Fitting a nanobody to a gamma-glutamylcyclotransferase AIG2-like domain

This site asks a binder to cover hydrophobic side chains that lie among acidic and basic ones, so a charge that suits one neighbour may repel the next. The target is a gamma-glutamylcyclotransferase AIG2-like domain-containing protein from Pirellulaceae. The structures and binding effects here, however plausible, are computed rather than measured.

Target sequence: MAHEITPFFAYGTLKRGEEREKLWPARPLTVVTAFTQGRLYELGEYPGLVHGEDRIQGELWIFKHRDAANVLKALDEIEGYPRLYGREELPCETFDGQEISATTYLYADPDKLTDERRILPDENGVVVWKRQSIW

Starting nanobody: QVQLVESGGGLVQPGGSLRLSCVDSRSIEDAFLMNWYRQAPGKERELVAALLKSGTGYYADSVKGRFTISRDNAKNTVYLQMRDLKPEDTAVYYCNLKYVEDGPNGPWGQGTQVTVSS

In silico complex, binder last:
Amino acid sequence: MAHEITPFFAYGTLKRGEEREKLWPARPLTVVTAFTQGRLYELGEYPGLVHGEDRIQGELWIFKHRDAANVLKALDEIEGYPRLYGREELPCETFDGQEISATTYLYADPDKLTDERRILPDENGVVVWKRQSIW
Amino acid sequence: QVQLVESGGGLVQPGGSLRLSCVDSRSIEDAFLMNWYRQAPGKERELVAALLKSGTGYYADSVKGRFTISRDNAKNTVYLQMRDLKPEDTAVYYCNLKYVEDGPNGPWGQGTQVTVSS
């Protein structure tokens, strides 16, 4: 029987090197750079992802099946699910071309997002969020 | 206007203890995530401790075993208990409580200064 894994797509404060990285409740099997389609907005203290066609760079955080429920429970609390962020399975692609569907948190109120907050693609056509220094 | 108020800082000798308090005009039972940050002069802010609504606490490696985040809903207060304080803990400490209705940019208080010096 194949060993099952459970992937989560992180694009904001839960990424490696970002403020909330330490809040993951379990140790992942691996963390890899990955991409999904969407539209990413700068909200100040954290970003918001909604459906769209931009190429969004983030990370796949991959856990053993036995950890999946505990990880999901913790992330729901961290993200204020369901009212602040909802969640969906989104198709993601790794650098080596593997496609993996991953649980992804999407901003629940897209009507509050304005075009001026949209994070634009870089010179390579990639959208990525990095924490701004607002202090 | 909503504001967080931190208190309990002060001057303490190395090895000492302080308990910081955070009070909000809103009910802390409604916050989905409760945080303490600190910022030393010339440095970026860093997350020191976080408390999930479920009661699970998380800590920066530099404070694990020495600091405890907690809440008392009856007193509408979030605490940071600091023990075995070191000079490198010197900073302004900020409480940050997350509510859904604030969206991405909730309020920040003025912080409370902790100074660890002999």
């Amino acid at each position: 029987m194949a060993h099952e894994i459970t992937p989560f797509f992180a694009y904001g404060t839960l990424k490696r090197g970002e403020e909330r990285e330490k809040l993951w409740p379990a140790r992942p099997l691996t963390v890899v750079t990955a991409f999904t389609q969407g539209r990413l907005y700068e909200l100040g203290e954290y970003p918001g992802l909604v459906h769209g066609e931009d190429r969004i760079q983030g990370e796949l955080w991959i856990f053993k099946h036995r950890d999946a429920a505990n990880v999901l429970k913790a992330l729901d609390e961290i993200e204020g699910y369901p009212r602040l962020y909802g969640r969906e399975e989104l198709p993601c692609e790794t650098f080596d071309g593997q496609e993996i569907s991953a649980t992804t948190y999407l901003y629940a109120d897209p009507d509050k997002l304005t075009d001026e907050r949209r994070i634009l693609p870089d010179e390579n056509g990639v959208v990525v969020w990095k924490r701004q220094s607002i202090w | 206007q909503v504001q967080l108020v931190e208190s309990g800082g002060g001057l303490v000798q190395p090895g000492g203890s302080l308990r910081l308090s955070c009070v909000d005009s809103r009910s802390i039972e409604d916050a989905f995530l409760m945080n303490w940050y600190r910022q030393a002069p010339g440095k970026e802010r860093e997350l020191v401790a976080a408390l999930l609504k479920s009661g699970t606490g998380y800590y920066a490696d530099s404070v694990k075993g020495r600091f405890t985040i907690s809440r008392d809903n009856a007193k509408n207060t979030v605490y940071l208990q600091m023990r075995d304080l070191k000079p490198e803990d010197t900073a302004v400490y900020y409480c940050n409580l997350k509510y859904v209705e604030d969206g991405p940019n909730g309020p920040w208080g003025q912080g409370t200064q902790v100074t660890v010096s002999s």

Numbering is sequential along each chain, with no antibody scheme. Initially the nanobody's CDR1 and CDR2 loops meet the target around Glu77 and Ile78, CDR3 reaches target Glu45 and Tyr46, and the framework adds salt bridges. Every swap is in the nanobody, and each step is compared with the reference, the best design so far.

With Tyr58 to Ile in CDR2 and Gly103 to Glu in CDR3, the interface is predicted to bind better. Ile58 keeps the packing on target Leu23, and framework Leu47 joins it, perhaps because the smaller side chain leaves room. Glu103 gives up glycine's backbone hydrogen bond to target Tyr46 and only grazes target Lys112. Nearby, binder Pro104 gains packing on that lysine, while Asn105 loses a hydrogen bond to target Leu43. Neither swap can be credited alone, and both enter the reference.

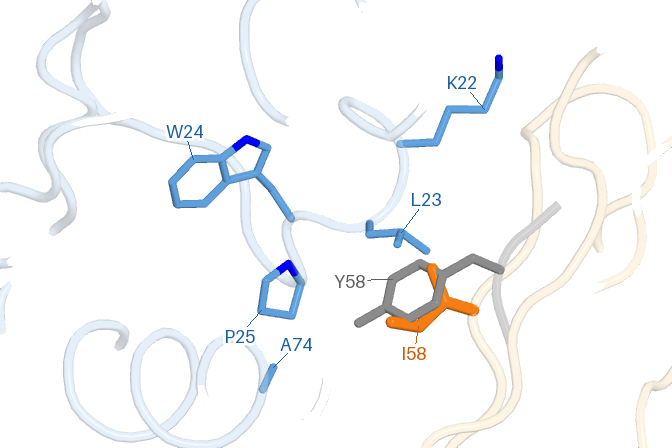
Tyr58 to Ile near target Leu23, with the old side chain gray, the new one orange and target residues blue. Only one of the repeated predictions is pictured each time, with dashes for its possible hydrogen bonds; some don't hold up in repeat predictions, and the text doesn't count them.

Next come Lys53 to Arg and Lys98 to Leu, and this binder is expected to bind about as strongly as the reference. Position 53 holds target Glu77 through a backbone hydrogen bond, which arginine preserves. Leu98 loses the salt bridge to target Glu45, but framework Arg45 takes up that partner, possibly compensating. The reference stays.

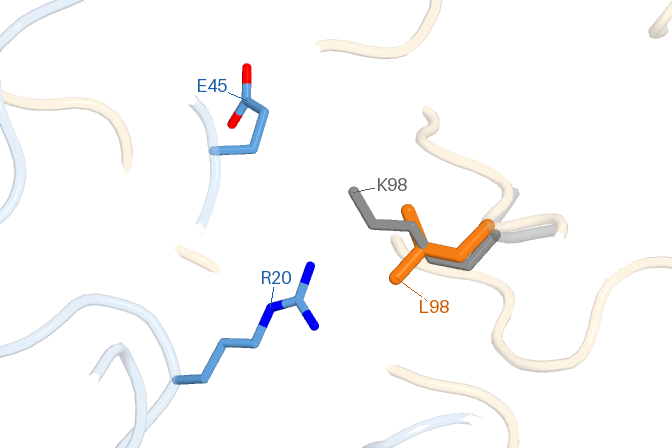
Lys98 to Leu, with target Arg20 and Glu45.

For Phe32 to His with Pro104 to Phe, the prediction is worse binding. In CDR1, His32 hydrogen-bonds to the backbone of target Glu77 and Gly80 but loses phenylalanine's packing on target Leu84. Phe104 leaves target Tyr46 and reaches target Tyr107 and Arg117. The new contacts apparently do not repay the lost ones.

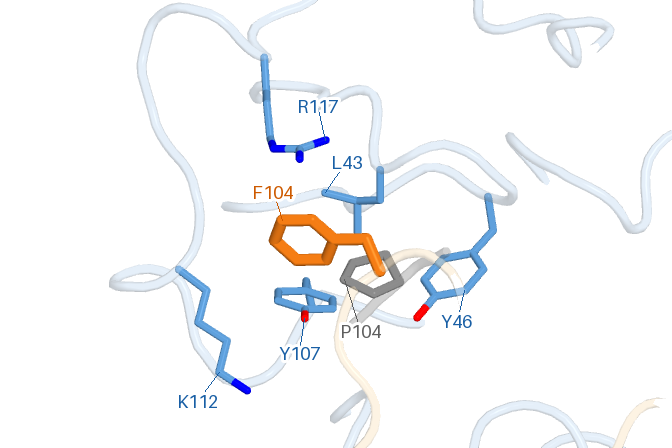
Pro104 to Phe among target Leu43, Tyr46, Tyr107, Lys112 and Arg117.

After Ser54 to Pro and Asn105 to Tyr, the modelled binder holds on far more loosely, with no reliable placement on the target. Ser54 hydrogen-bonds to target Glu77 through both backbone and side chain, and proline has neither an amide hydrogen nor a hydroxyl. Tyrosine also adds bulk where Asn105 fits against target Gly44 and the Glu45 backbone. Either could be responsible.

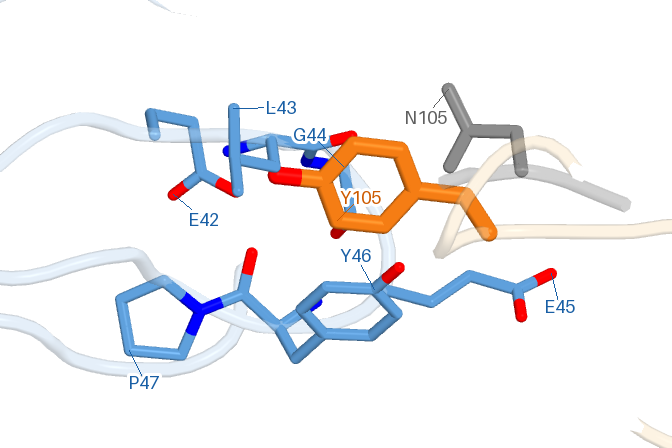
Asn105 to Tyr, laid onto the earlier pose near target Gly44 and Glu45.

The computed call for Phe32 to Val with Leu52 to Asp is a large loss. No dependable pose emerges, so only the old contacts guide us. Valine has less reach toward target Gly80 and Leu84, while aspartate puts a negative charge where leucine packs on target Ala74 and the acidic Glu77.

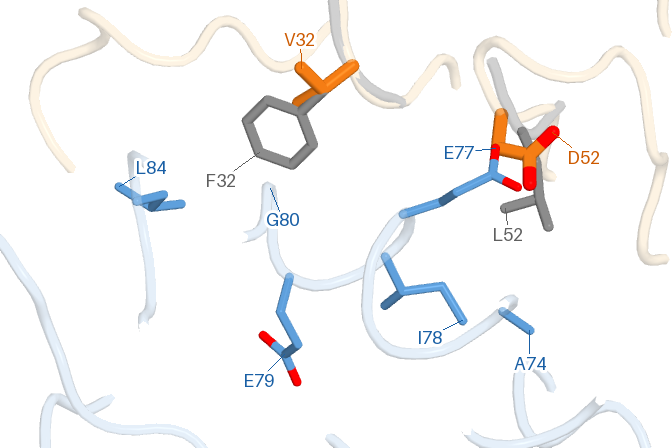
Phe32 to Val and Leu52 to Asp, laid onto the earlier pose near target Glu77 and Leu84.

For the variant with Leu52 to Pro and Ile58 to Val, predicted binding is far worse, and the pose is uncertain. Both swaps shorten hydrophobic CDR2 side chains, one resting on target Ala74 and Glu77, the other on target Leu23. Proline may also distort the loop.

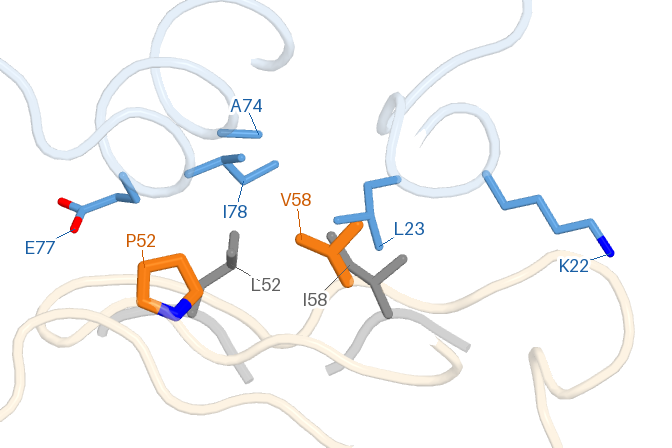
Leu52 to Pro and Ile58 to Val, with target Leu23, Ala74 and Glu77.

Combining Leu33 to Ile, Ala50 to Phe and Val100 to Thr gives a binder expected to bind far more weakly, without a settled pose. Leu33 and Ala50 make only glancing contact, though a phenyl ring at 50 may not fit beside target Leu23. Threonine brings a hydroxyl to where Val100 packs on target Arg83 and Leu84. The effects cannot be separated.

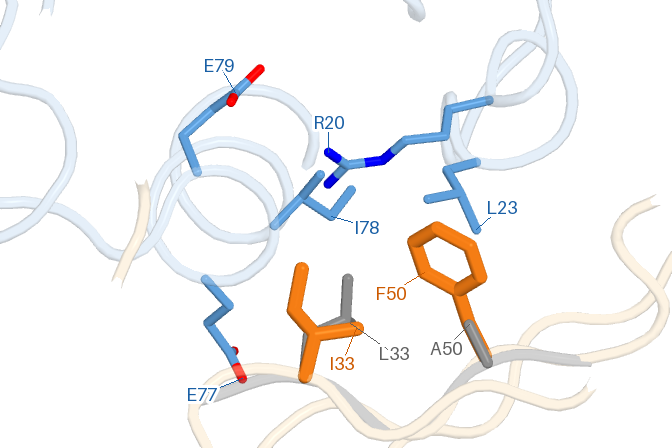
Ala50 to Phe and Leu33 to Ile, laid onto the earlier pose near target Arg20, Leu23 and Ile78.

Leu52 to Pro, now with Asn105 to Leu, brings a prediction of much worse binding and no trustworthy complex. Leucine's side chain cannot hydrogen-bond as asparagine's does to the target Glu45 backbone. Proline at 52 has now appeared in two heavy losses, which is suggestive but does not isolate it.

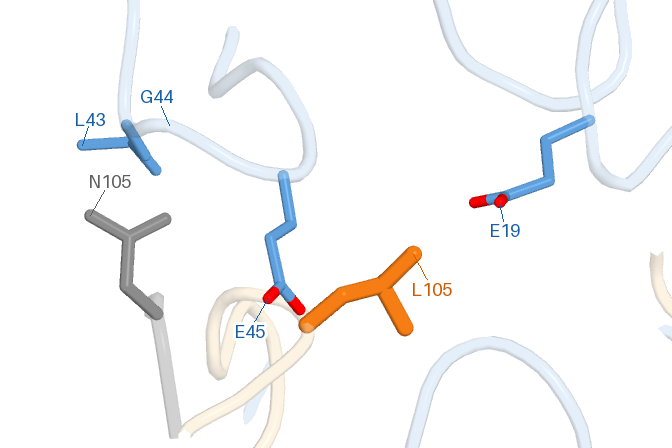
Asn105 to Leu, laid onto the earlier pose near target Gly44 and Glu45.

After Ser54 to Ala and Lys98 to His, the predicted grip is far looser. Ala54 keeps the backbone bond to target Glu77 but lacks the hydroxyl's. His98 hydrogen-bonds to target Arg20, leaving target Glu45 to binder Arg45. Since losing Lys98 was tolerated earlier, I suspect the missing hydroxyl, though histidine itself may fit poorly.

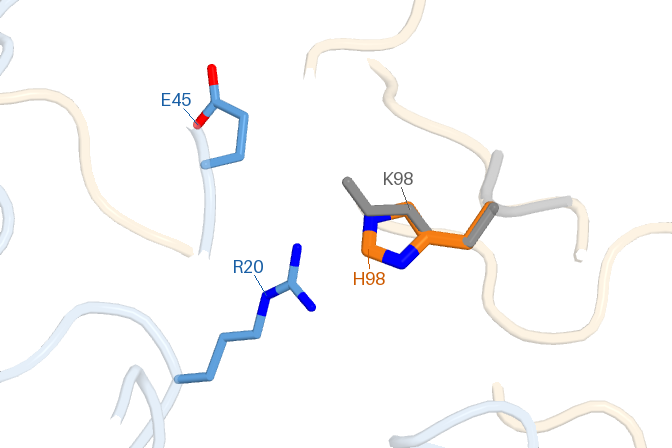
Lys98 to His, with target Arg20 and Glu45.

The modelled verdict on Ala50 to Met, Leu52 to Trp and Ile58 to Asp is a large loss, with no clear binding position. Two swaps add bulk to CDR2, plausibly crowding target Leu23, Ala74 and Glu77. The third sets a carboxylate against target Leu23, where it would shed water without an obvious partner.

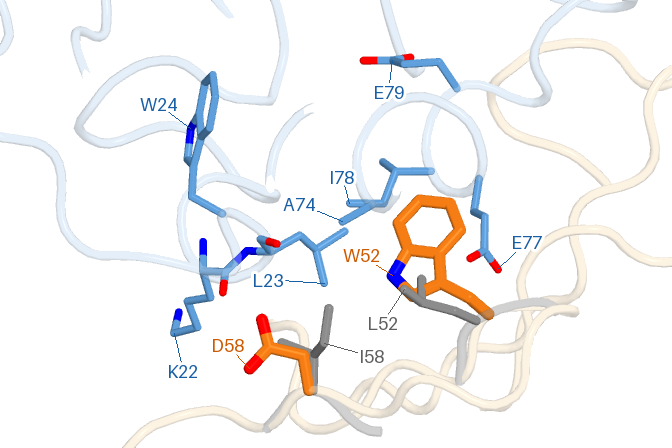
Leu52 to Trp and Ile58 to Asp, laid onto the earlier pose near target Leu23, Ala74 and Glu77.

With Leu33 to Asp, Pro104 to Tyr and Asn105 to His, the interface is computed to bind far worse. Asp33 gains a salt bridge to target Arg20, but Tyr104 abandons target Leu43, Tyr46 and Lys112 for Arg117, and His105 packs on target Glu45 without the old hydrogen bond. Binder Leu52 also slips off target Ala74, and Arg45 replaces Lys98 as the partner of target Glu45. A new ion pair seems unable to offset so much rearrangement.

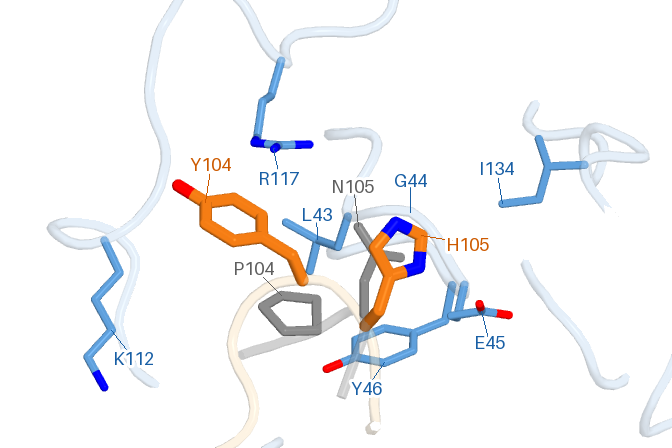
Pro104 to Tyr and Asn105 to His, with target Glu45, Tyr46 and Arg117.

Taking Leu52 to Phe, Ile58 to Phe and Pro104 to Glu gives much weaker predicted binding and an unresolved pose. Flat rings may fit badly where branched side chains meet target Ala74 and Leu23. Glutamate could in principle pair with target Lys112, but it removes the proline ring that packs on target Leu43 and Tyr46.

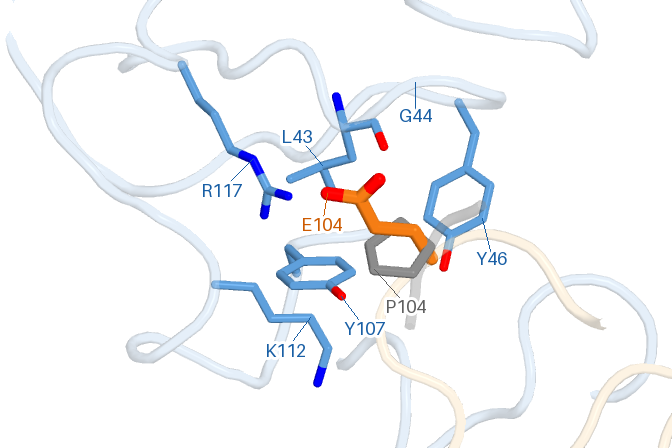
Pro104 to Glu, laid onto the earlier pose near target Leu43, Tyr46 and Lys112.

For Leu33 to Arg with Ile58 to Leu, expect much worse binding, again without a credible pose. Leucine is a modest change against target Leu23. Arginine looks more disruptive, since position 33 lies near target Arg20 and Ile78, a like charge and a hydrophobe, but that is only inference.

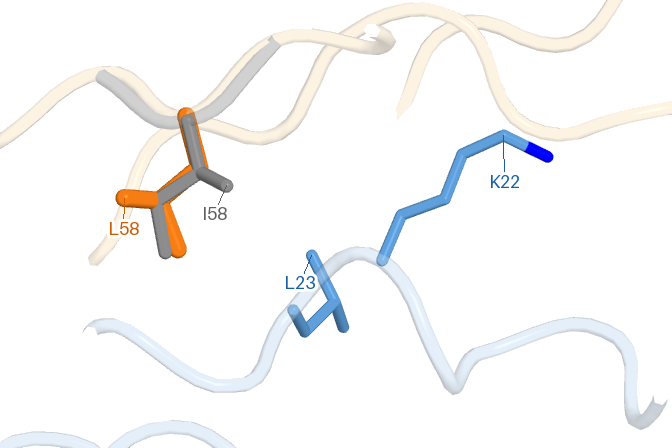
Ile58 to Leu, laid onto the earlier pose beside target Lys22 and Leu23.

After Leu52 to Tyr, Ser54 to Gly and Pro104 to Ala, the binder is predicted to hold far more loosely, and its placement is doubtful. Tyrosine adds bulk by target Ala74, glycine removes the hydroxyl that bonds to target Glu77, and alanine offers less surface to target Tyr46. Both loops may also become floppier.

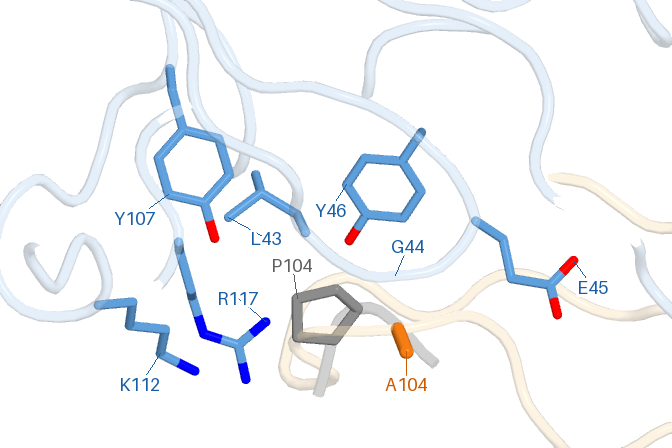
Pro104 to Ala, with target Leu43, Tyr46 and Lys112.

The predicted call for Ser54 to Asn with Pro104 to Phe is a loss. Asn54, although polar, keeps only the backbone bond to target Glu77. Phe104 again leaves target Tyr46, spreading onto target Tyr107, Leu113 and Arg117. Touching more of the target need not mean fitting it better.

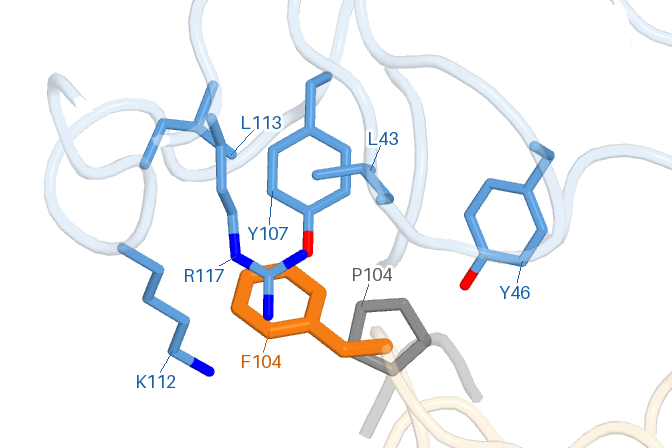
Pro104 to Phe among target Tyr46, Tyr107, Leu113 and Arg117.

For the variant with Phe32 to Met, Asp102 to Thr and Pro104 to Leu, modelled binding is far worse, with no firm pose. Asp102 only brushes target Lys112. The other swaps replace rings with flexible side chains against target Leu84 and Tyr46, suggesting that hydrophobicity alone may not suffice.

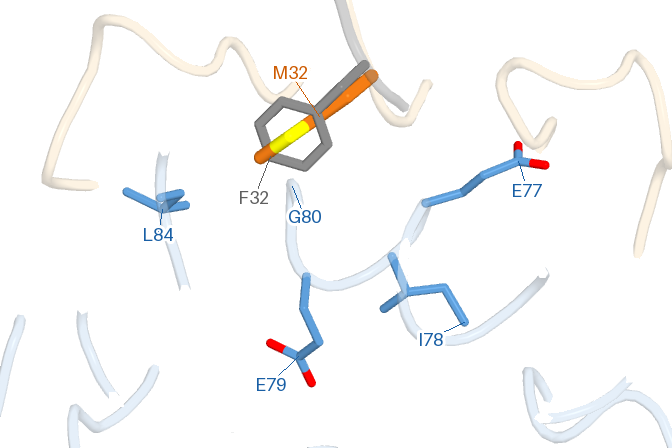
Phe32 to Met near target Ile78, Gly80 and Leu84.

With Lys98 to Asp, Asp102 to His and Glu103 to Gly, the binder is expected to bind more strongly than the reference. Asp98 forms a salt bridge with target Arg20, which was an unfavorable neighbour for lysine in the starting design, and binder Arg45 takes over target Glu45. Both target charges now have partners. His102, replacing a slight touch on target Lys112, makes a backbone hydrogen bond to target Tyr46, while the restored Gly103 lies lightly against that tyrosine and target Leu84. Binder Pro104 loses target Leu43 and Lys112, and Trp108 loses its hydrogen bond to target Glu45. The charge pairing is an attractive explanation, but no swap is isolated. All three enter the reference.

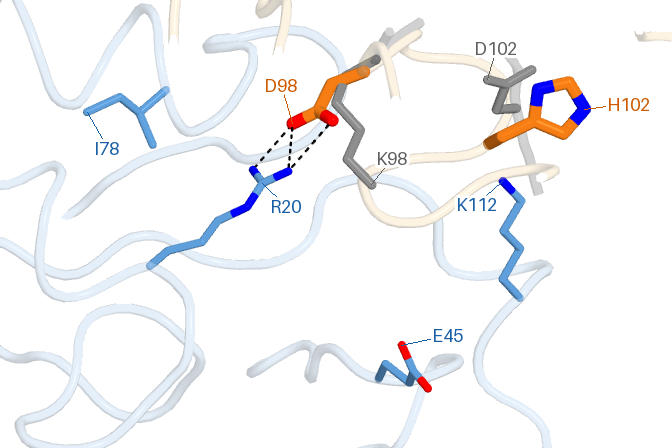
Lys98 to Asp and Asp102 to His, with target Arg20, Glu45 and Lys112.

For Phe32 to Asn with Glu101 to Asp, the prediction is worse binding. Asp101 keeps the backbone bond to target Lys112. Asn32 hydrogen-bonds to the backbone of target Glu77 and Ile78, but of phenylalanine's packing across target Ile78, Glu79, Gly80 and Leu84, only Gly80 remains. Binder Leu52 picks up target Ile78, apparently not enough. As with histidine, polar bonds seem a poor trade for this ring.

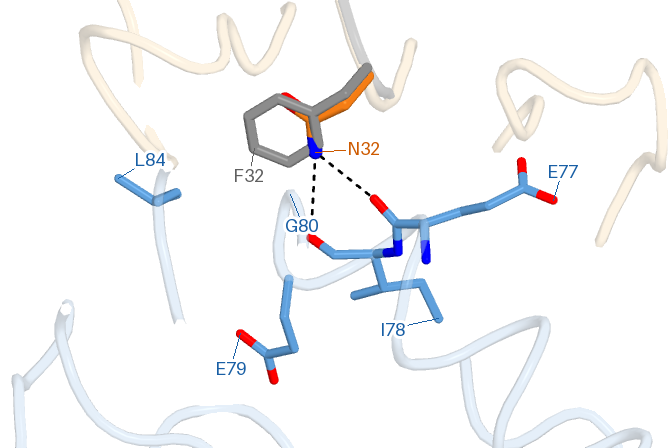
Phe32 to Asn beside target Glu77, Ile78, Gly80 and Leu84.

The best design therefore carries Tyr58 to Ile, Lys98 to Asp and Asp102 to His, with position 103 back to glycine. It is predicted to bind far better than the start, with a confidently modelled interface.

Final nanobody: QVQLVESGGGLVQPGGSLRLSCVDSRSIEDAFLMNWYRQAPGKERELVAALLKSGTGIYADSVKGRFTISRDNAKNTVYLQMRDLKPEDTAVYYCNLDYVEHGPNGPWGQGTQVTVSS

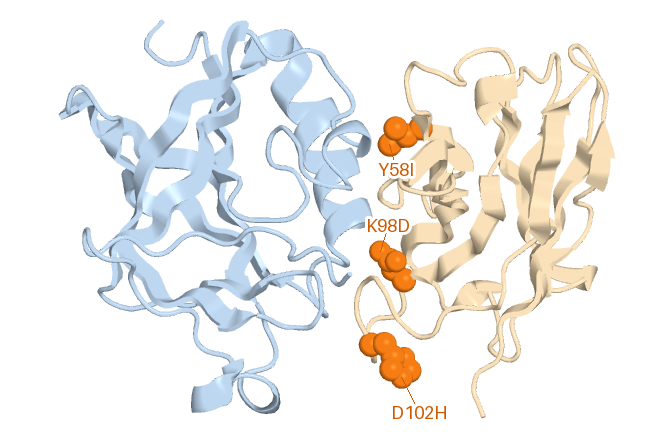
The final complex, target pale blue and binder pale orange, with side chains that differ from the start as orange spheres.

For this target, the predictions favor well-fitted hydrophobic side chains: an aromatic Phe32 across target Ile78 to Leu84, Leu52 on target Ala74 and Glu77, Ile58 with Leu47 on target Leu23, and a compact Pro104 on target Tyr46. They favor a small hydroxyl at 54 for target Glu77, and a CDR3 backbone that bonds to target Tyr46 and Lys112. Charges do best matched locally, with Asp98 facing target Arg20, binder Arg45 serving target Glu19 and Glu45, and binder Glu44 meeting target Arg131. They disfavor polar replacements at 32, proline, charge or aromatic bulk at 52, losing Ser54, and large rings at 104 or 105. Because the swaps always came in groups, these preferences are patterns across variants rather than isolated effects.